Researcher: The target is an FCP1 homology domain-containing protein from the Patescibacteria group, possibly a single domain of it.

Target sequence: MPKKILKVGFDLDGVILYNPARIVRPITSVIKRVLLHKKGLIFYYPKSHWEKTFWRILHLSSFITAPGLSDLVDLAKSGKIEAYIITARFDFLKNDFHSWIKKINGDKFLKGYYHNSKNEQPHIFKEKMIKKLNLDIYVEDNWDIVNYLEKKNFEDGNKQRKIVWIYNFFDRQIKYKDRFPILRSAIKMIRTNYLT

Starting nanobody sequence: DVQLVESGGGLVQPGGSLRLSCAASGRTSSIDTMGWFRQAPGKEREFIGAINLLFGRPYYAVSEKGRFTISRDNSKNTLYLQMNSLRPEDTAVYYCAAQEGYPRGGREGLFDYWGQGTLVTVSS

In silico complex, binder last:
């Protein structure tokens, strides 16, 4: 019988790269609980030039690749998975995203990469791309997005798609079955549980 | 949004050559991939090949036998398909397609923008 090739999507920031926005997440979590608890999940889009410049500066600190990127590259080159990078970075950061795809030699191992060119809400864009690409596994660092996607899988009756969470120091107390501290651990799980 | 307009189709003799063009307009800075498909009468649309605009390297359908070459101009707004050694079975409507991502491979559902097509007829 032909083997199905596993389709795995990866977030850029916090999964493939260090995510400096995690520093501000505890503050935004408090704001959500106190001031915004009746509203849905909403992500801010910077509108002014200086806000966009601040956003660019924040993302420049994403110059470190995650431990396990080489393991991902080896796995994708072996043909055992189809690897995709999906970033919700807003369109004004497109050149920085492309720069990273070049730096990691994405053309050598990626089956595809996608950018949030229409500035959609990150969780909406990621849900759309997961469905469009028919991903089996999606690896994400933002707990709010992981939680949203798990709820959507439950509502859709999808028991097969796995949402994998890369947690950080500030949110490591949240209980979740498919959680890992770094990319390498998530890649090891994929190899052990899905490819053997 | 993005608009794609194909041109250069027409009647050509077997063994001949033809170059198709696809002009992109609109929000073209959002496009990372452009490619060519074709549809012969009564058949499903078939992937020919595409080019990743970031890396500048074309890739072709596995079934492609090397008679077709995909290229682009320096402005990156125009995609070309050079077709050589044409055969009657190459008769089809040729479509330009584009995507705001990089869908390596040729699944047509991964391309969001399409041209209206240009007819190529290979006949004596």
């Amino acid at each position: 019988m032909p083997k199905k090739i596993l389709k795995v999507g990866f977030d850029l920031d916090g999964v493939i790269l260090y995510n400096p926005a995690r520093i501000v997440r505890p503050i935004t979590s408090v704001i959500k609980r106190v001031l915004l608890h009746k509203k849905g999940l909403i992500f801010y889009y910077p509108k002014s030039h200086w806000e966009k410049t601040f956003w660019r500066i924040l993302h420049l600190s994403s110059f470190i690749t995650a431990p396990g990127l080489s393991d991902l590259v080896d796995l994708a080159k072996s043909g055992k998975i189809e690897a995709y990078i999906i970033t919700a970075r807003f369109d004004f950061l497109k050149n920085d995203f492309h720069s990273w795809i070049k730096k990691i030699n994405g053309d050598k191992f990626l089956k595809g990469y996608y950018h949030n060119s229409k500035n959609e809400q990150p969780h909406i864009f990621k849900e759309k791309m997961i469905k469009k690409l028919n991903l089996d596994i999606y690896v994400e660092d933002n707990w709010d997005i992981v939680n949203y996607l798990e709820k959507k899988n439950f509502e859709d009756g999808n028991k097969q798609r796995k949402i994998v969470w890369i947690y950080n120091f500030f949110d490591r107390q949240i209980k979740y079955k498919d959680r890992f501290p770094i990319l390498r651990s998530a890649i090891k799980m994929i190899r052990t549980n899905y490819l053997t | 949004d993005v608009q794609l307009v194909e041109s250069g189709g027409g009647l050509v003799q077997p063994g001949g050559s033809l170059r198709l063009s696809c002009a992109a307009s609109g929000r073209t800075s959002s496009i990372d991939t452009m490619g060519w498909f074709r549809q012969a009468p009564g058949k499903e649309r078939e992937f020919i090949g595409a080019i990743n605009l970031l890396f500048g390297r074309p890739y072709y359908a596995v079934s492609e036998k090397g008679r077709f070459t995909i290229s682009r101009d320096n402005s990156k707004n125009t995609l070309y398909l050079q077709m050589n050694s044409l055969r009657p079975e190459d008769t089809a409507v040729y479509y330009c397609a584009a995507q705001e991502g990089y869908p390596r491979g040729g699944r047509e559902g991964l391309f969001d923008y399409w041209g209206q097509g240009t007819l190529v007829t290979v006949s004596s």

Numbering runs sequentially along each chain, without an antibody scheme. Where is the site?

Modeller: It is a lysine-rich target surface spanning helical residues Lys94, His98, Ile101, Lys102 and Asp107, the loop residue Lys111, and a strand through Gly112, Tyr113 and Tyr114. The nanobody's CDR1 and CDR2 loops mainly face the helical part, while CDR3 follows the strand. Every structure and binding outcome here is predicted, not measured. Each variant is built on and compared with the reference, the best design so far.

Researcher: What do Phe55Arg in CDR2 and Arg107Val in CDR3 do together?

Modeller: The pair underperforms in silico. Phe55 lies against the target's Ile101, Lys102 and Asp107, while Arg107 sits near the like-charged target Lys7. The variant cannot be placed reliably, so its contacts are unknown and neither substitution can be singled out.

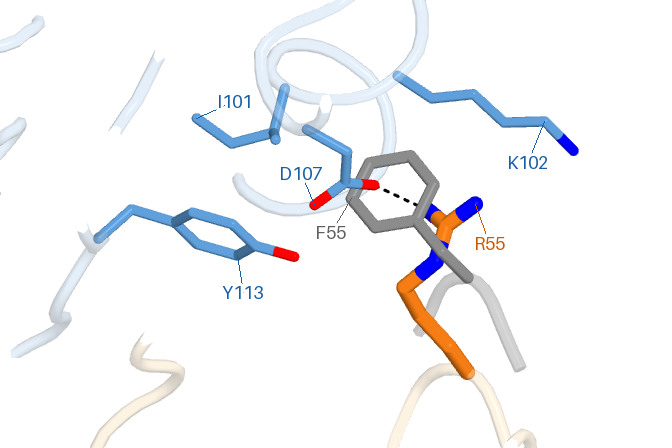
Phe55Arg, with the old side chain gray, the new one orange, and target Ile101, Lys102, Asp107 and Tyr113 blue. Dashes in these pictures mark polar contacts in a single prediction; the discussion ignores those that don't recur across predictions.

Researcher: And Asp32Asn in CDR1?

Modeller: It underperforms by a wide margin in silico. Asp32 forms a salt bridge with target Lys94 and a hydrogen bond to target His98. Asparagine is similar in size but neutral, which suggests the charge matters, though no dependable arrangement emerges to confirm that.

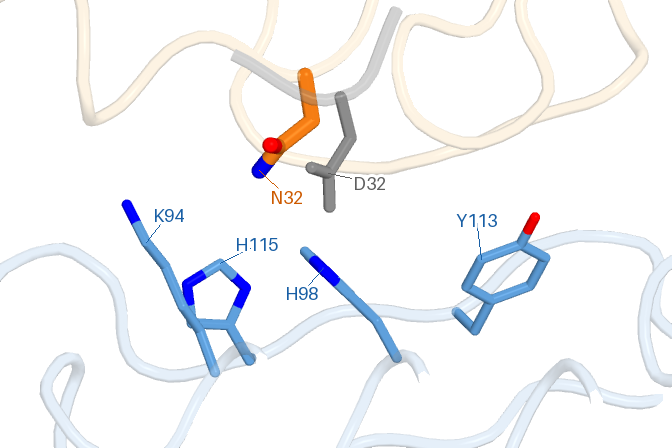
Asp32Asn beside target Lys94, His98, Tyr113 and His115.

Researcher: What about Asp32Tyr?

Modeller: This too underperforms in silico. Tyrosine hydrogen-bonds to target Lys94 and rests against target His98 and His115, while the binder's Gln99 loses its packing on target Tyr114. The new contacts apparently cannot replace the salt bridge to Lys94.

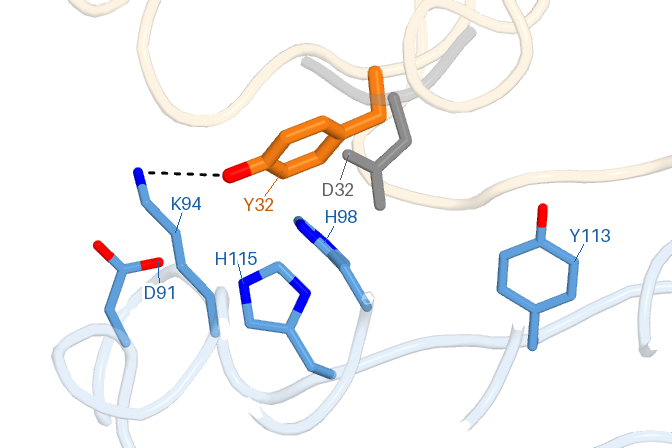
Asp32Tyr among target Lys94, His98 and His115.

Researcher: How does Arg104Lys in CDR3 fare?

Modeller: It outperforms the start in silico and becomes the reference. Lysine keeps the packing and backbone hydrogen bond with target Lys111, but gives up arginine's bond to the backbone of target Asp107. These contacts do not explain the gain.

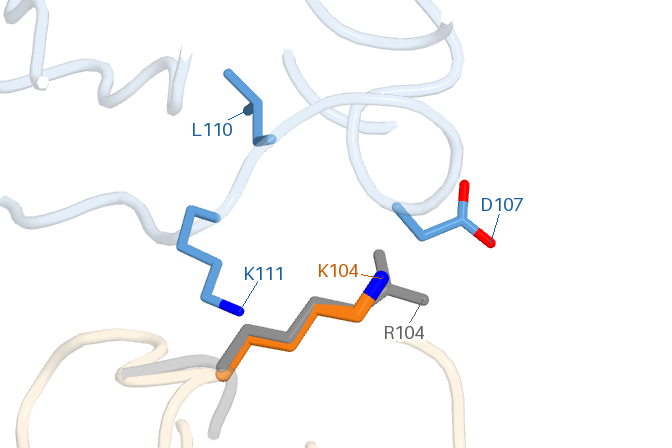
Arg104Lys near target Asp107, Leu110 and Lys111.

Researcher: What comes of Pro58Thr in CDR2 with Gly105Asp in CDR3?

Modeller: Together they outperform the reference in silico, and both are kept. Neither residue at position 58 steadily touches the target. Asp105 settles against target Lys111, which glycine only grazes, and an acid plausibly suits that positive neighbourhood. Other contacts shift too, so the credit belongs to the pair.

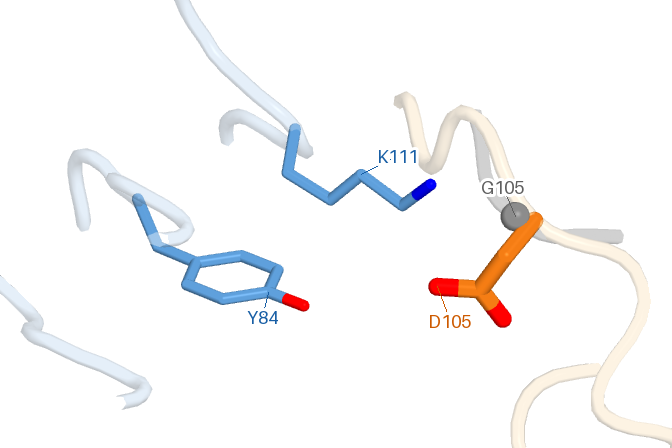
Gly105Asp with target Tyr84 and Lys111.

Researcher: And Pro103Val, also in CDR3?

Modeller: Valine outperforms proline in silico and is carried forward. Proline only skims the target's Lys111, Gly112 and Tyr114, whereas valine nestles against its Tyr84, Lys111 and Tyr114. The branched, nonpolar side chain probably fits better against the aromatic rings and the lysine's hydrocarbon stem.

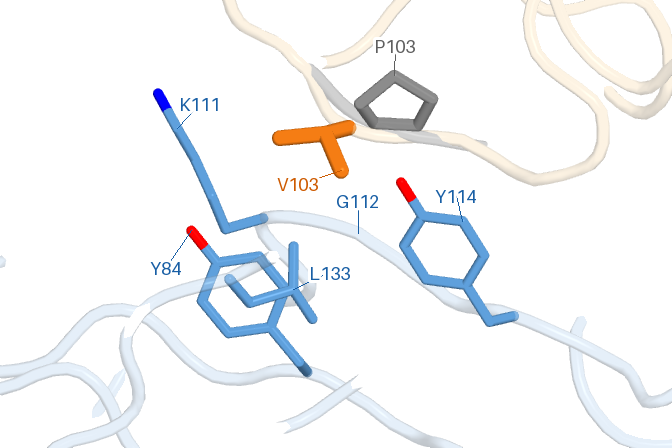
Pro103Val among target Tyr84, Lys111, Gly112 and Tyr114.

Researcher: What does Ser29Asn do in CDR1?

Modeller: It roughly matches the reference in silico, so serine stays. Both residues hydrogen-bond to target Lys94 through their backbone, which needs no particular side chain.

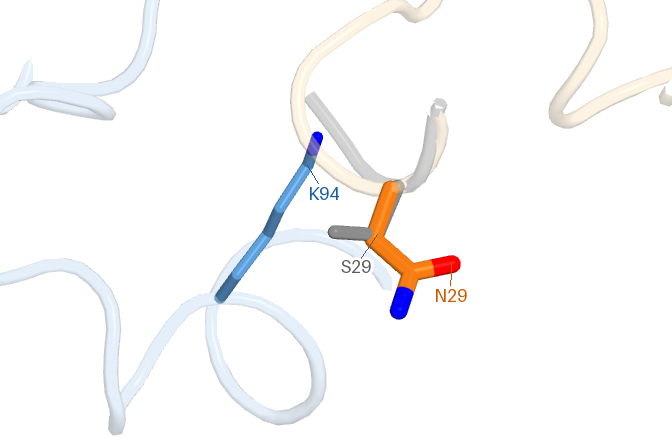
Ser29Asn next to target Lys94.

Researcher: And Ser29His?

Modeller: Again the result is about level in silico, and the reference stands. Histidine retains the backbone bond to target Lys94 and adds a hydrogen bond to target Asp91. Such a bond may gain little over the bonds to water it replaces.

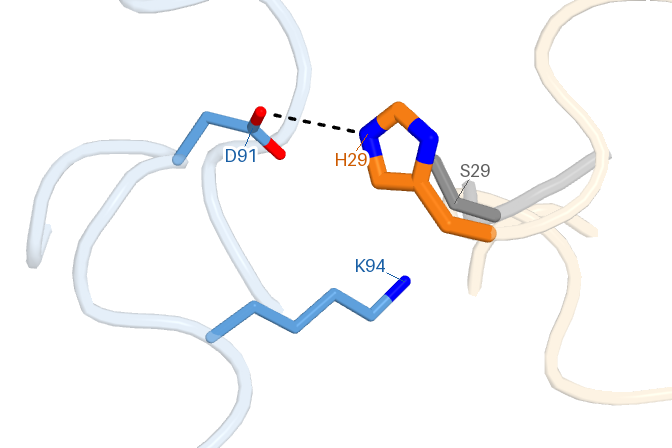
Ser29His with target Asp91 and Lys94.

Researcher: What happens with Tyr102Ile in CDR3?

Modeller: The variant underperforms in silico. Tyr102 covers target Gly112 and Tyr113 and pairs backbone to backbone with the latter. Isoleucine leans on target Tyr114 instead, the pairing passes to the binder's Gly101, and Val103 loses its packing on target Tyr84. The aromatic ring seems to hold the loop in register along the strand.

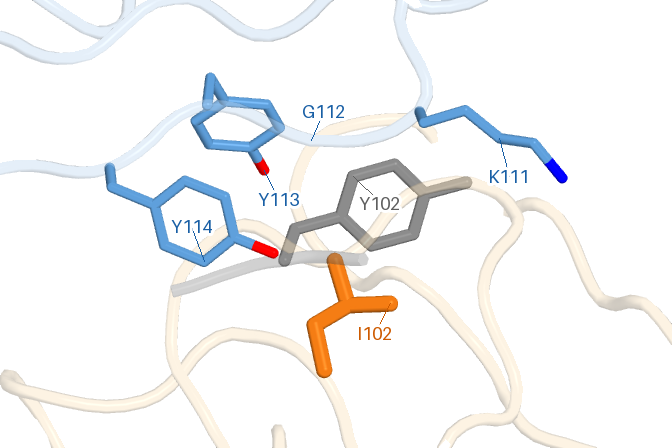
Tyr102Ile alongside target Lys111, Gly112, Tyr113 and Tyr114.

Researcher: How about Arg107Leu?

Modeller: It performs much like the reference in silico and is not kept. Leucine removes the positive charge near target Lys7 but finds no lasting contact, so that repulsion appears to cost little.

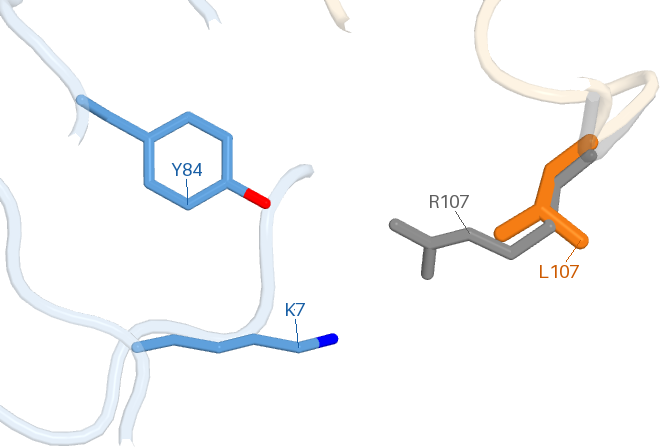
Arg107Leu near target Lys7 and Tyr84.

Researcher: And Phe55Trp?

Modeller: The two are about even in silico, so phenylalanine remains. Tryptophan still lies against the target's Ile101 and Asp107, exchanging its Lys102 for its Gly106 and Tyr113. Either aromatic side chain seems able to cover this patch.

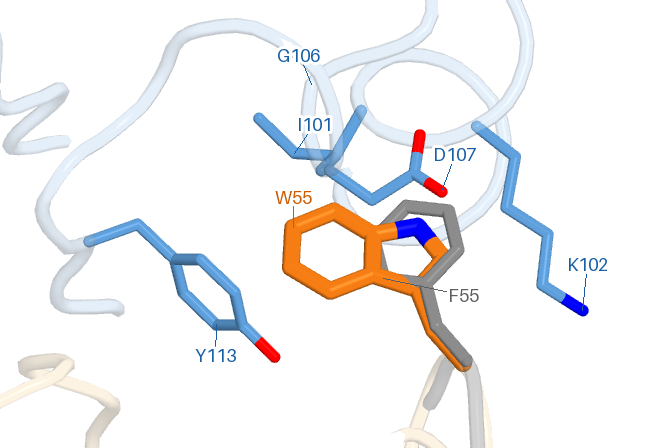
Phe55Trp among target Ile101, Lys102, Gly106, Asp107 and Tyr113.

Researcher: What about Asp105Glu?

Modeller: It makes no clear difference in silico, and aspartate stays. In the current reference Asp105 only brushes target Lys111, and glutamate does the same, with the same charge.

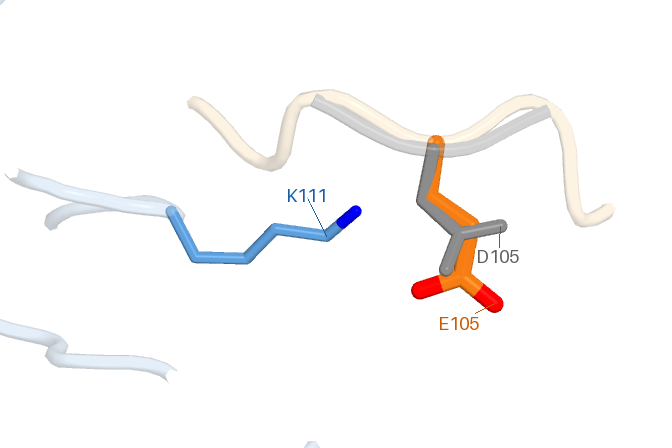
Asp105Glu beside target Lys111.

Researcher: How does Phe55Lys do?

Modeller: It underperforms heavily in silico. Lysine forms a salt bridge with target Asp107 but abandons the packing on target Ile101 and Lys102. Given that tryptophan is tolerated, nonpolar cover of Ile101 probably matters more than an added charge pair.

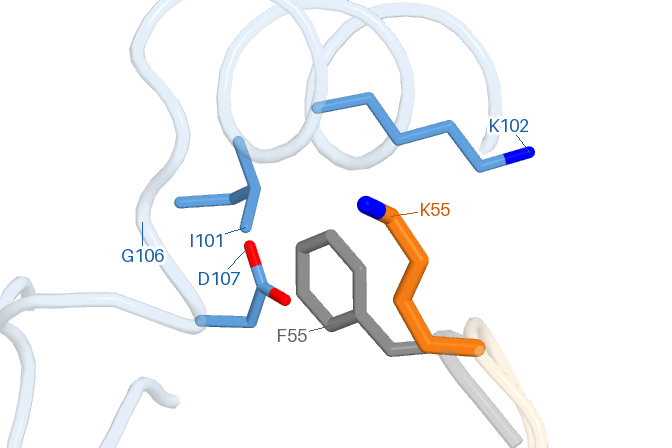
Phe55Lys with target Ile101, Lys102, Gly106 and Asp107.

Researcher: What of Asp32Asn combined with Val103Ala?

Modeller: That combination underperforms in silico. Asn32 loses the salt bridge to target Lys94 and scarcely reaches target His98 and His115. The small Ala103 loses valine's close fit against target Tyr84, Lys111 and Tyr114. Asp32Asn is harmful alone in the starting design, but alanine's share cannot be separated.

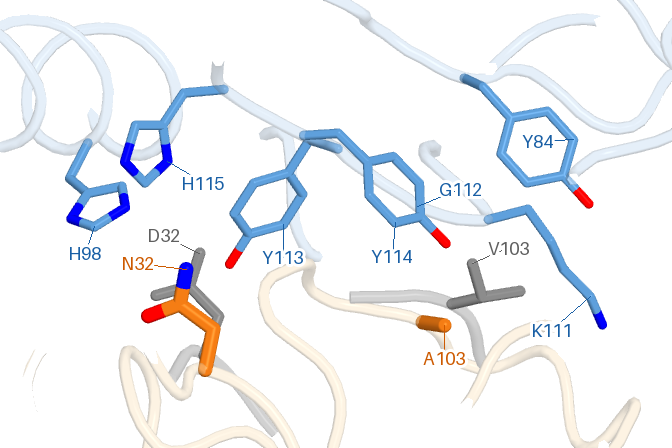
Val103Ala and Asp32Asn with target Tyr84, His98, Lys111, Tyr114 and His115.

Researcher: And Ser29Phe with Lys104Pro?

Modeller: In silico, they underperform the reference. Phe29 keeps the backbone bond to target Lys94 and adds packing on target Asp91. Pro104 touches target Lys111 but loses the backbone hydrogen bonds to it. Proline has no amide hydrogen to donate, making it the likelier cause, although no variant isolates it.

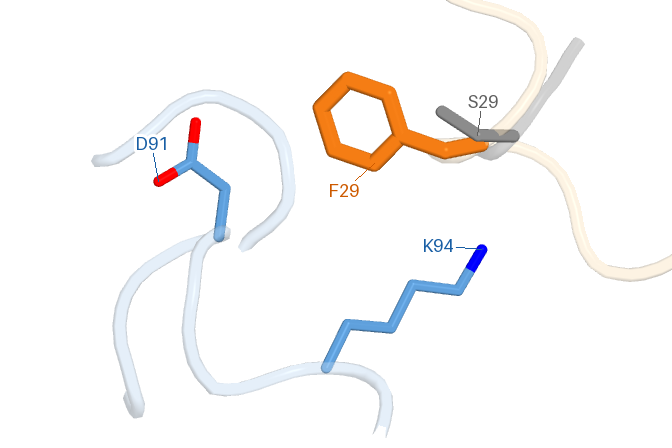
Ser29Phe beside target Asp91 and Lys94.

Researcher: What does Gly109Gln do in CDR3?

Modeller: It runs about level with the reference in silico and is not adopted. Glycine and glutamine both make only glancing contact with target Lys132, so the added side chain apparently finds little to hold.

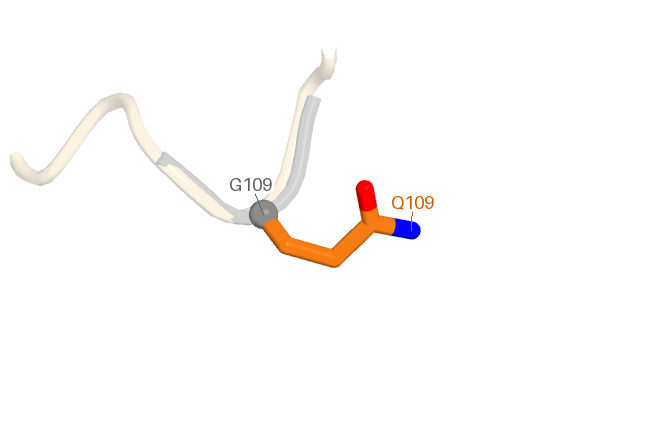
Gly109Gln, with no target residue close enough to be drawn.

Researcher: How about Asp32Tyr together with Gly101Glu in CDR3?

Modeller: This variant underperforms in silico. Where glycine hardly meets the target, Glu101 hydrogen-bonds to target His98 and His115 and presses against target Tyr113 and Tyr114. Tyr32 rests on target His98 but lacks the salt bridge to target Lys94. That loss may outweigh the new contacts, though glutamate's own effect is unknown.

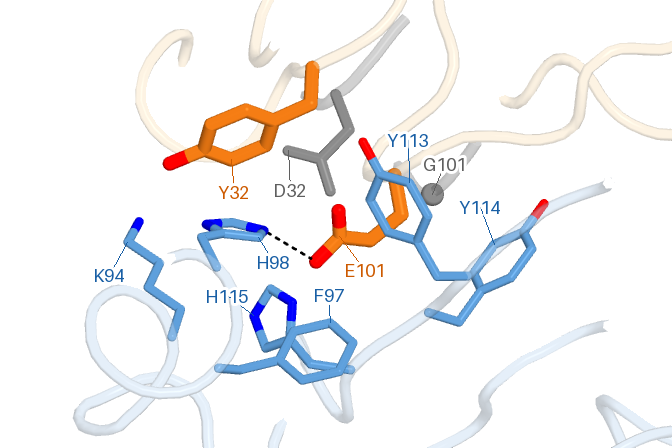
Gly101Glu and Asp32Tyr among target Lys94, His98, Tyr113, Tyr114 and His115.

Researcher: And Ser29Trp with Arg57Lys in CDR2?

Modeller: They roughly tie with the reference in silico, and neither is kept. Trp29 preserves the backbone bond to target Lys94 and reaches target Asp91 and Ser117. Lys57 loses arginine's packing on target Asp107 but keeps the salt bridge, still close to the positive target Lys108. The effects may be small or may cancel.

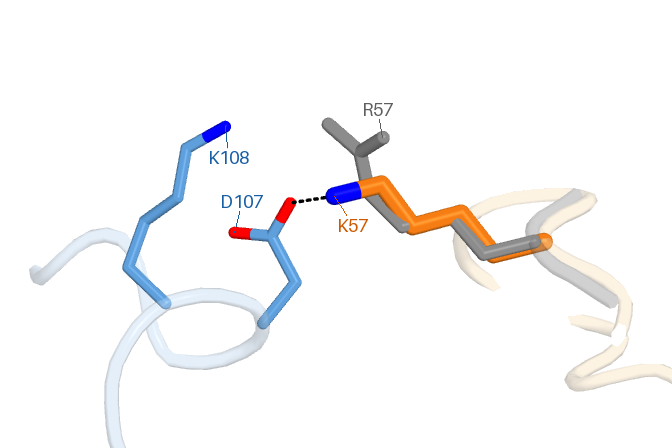
Arg57Lys near target Asp107 and Lys108.

Researcher: Which design is best overall?

Modeller: The one carrying Pro58Thr, Pro103Val, Arg104Lys and Gly105Asp. It far outperforms the start in silico, and its interface is predicted with confidence.

Final sequence: DVQLVESGGGLVQPGGSLRLSCAASGRTSSIDTMGWFRQAPGKEREFIGAINLLFGRTYYAVSEKGRFTISRDNSKNTLYLQMNSLRPEDTAVYYCAAQEGYVKDGREGLFDYWGQGTLVTVSS

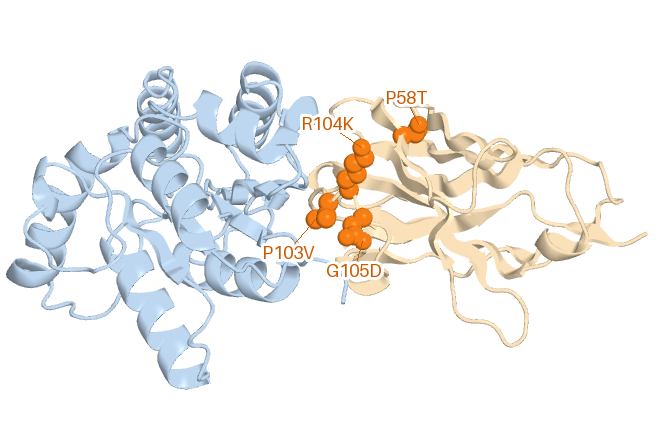
The whole final complex, with the target pale blue, the binder pale orange, and side chains that differ from the start as orange spheres.

Researcher: What does this target want from a binder?

Modeller: On the helical side, the predictions favor aspartate at binder position 32, paired with target Lys94, and an aromatic residue at 55 over target Ile101. Along the strand, they favor tyrosine at 102, backbone-paired with target Tyr113, valine at 103 against target Tyr84 and Tyr114, and lysine at 104, backbone-bonded to target Lys111. The binder's Thr58 and Asp105 are favored as a pair, with glutamate also tolerated at 105.

Modelled salt bridges also join the binder's Arg57, Glu100 and Asp112 to target Asp107, Lys118 and Lys132 respectively, though no variant isolates their value. Binder positions 29, 107 and 109 accept some change without evident gain. The predictions argue against removing the charge at 32, putting a positive residue at 55, replacing the ring at 102 with isoleucine and, less certainly, placing proline at 104 or shrinking 103.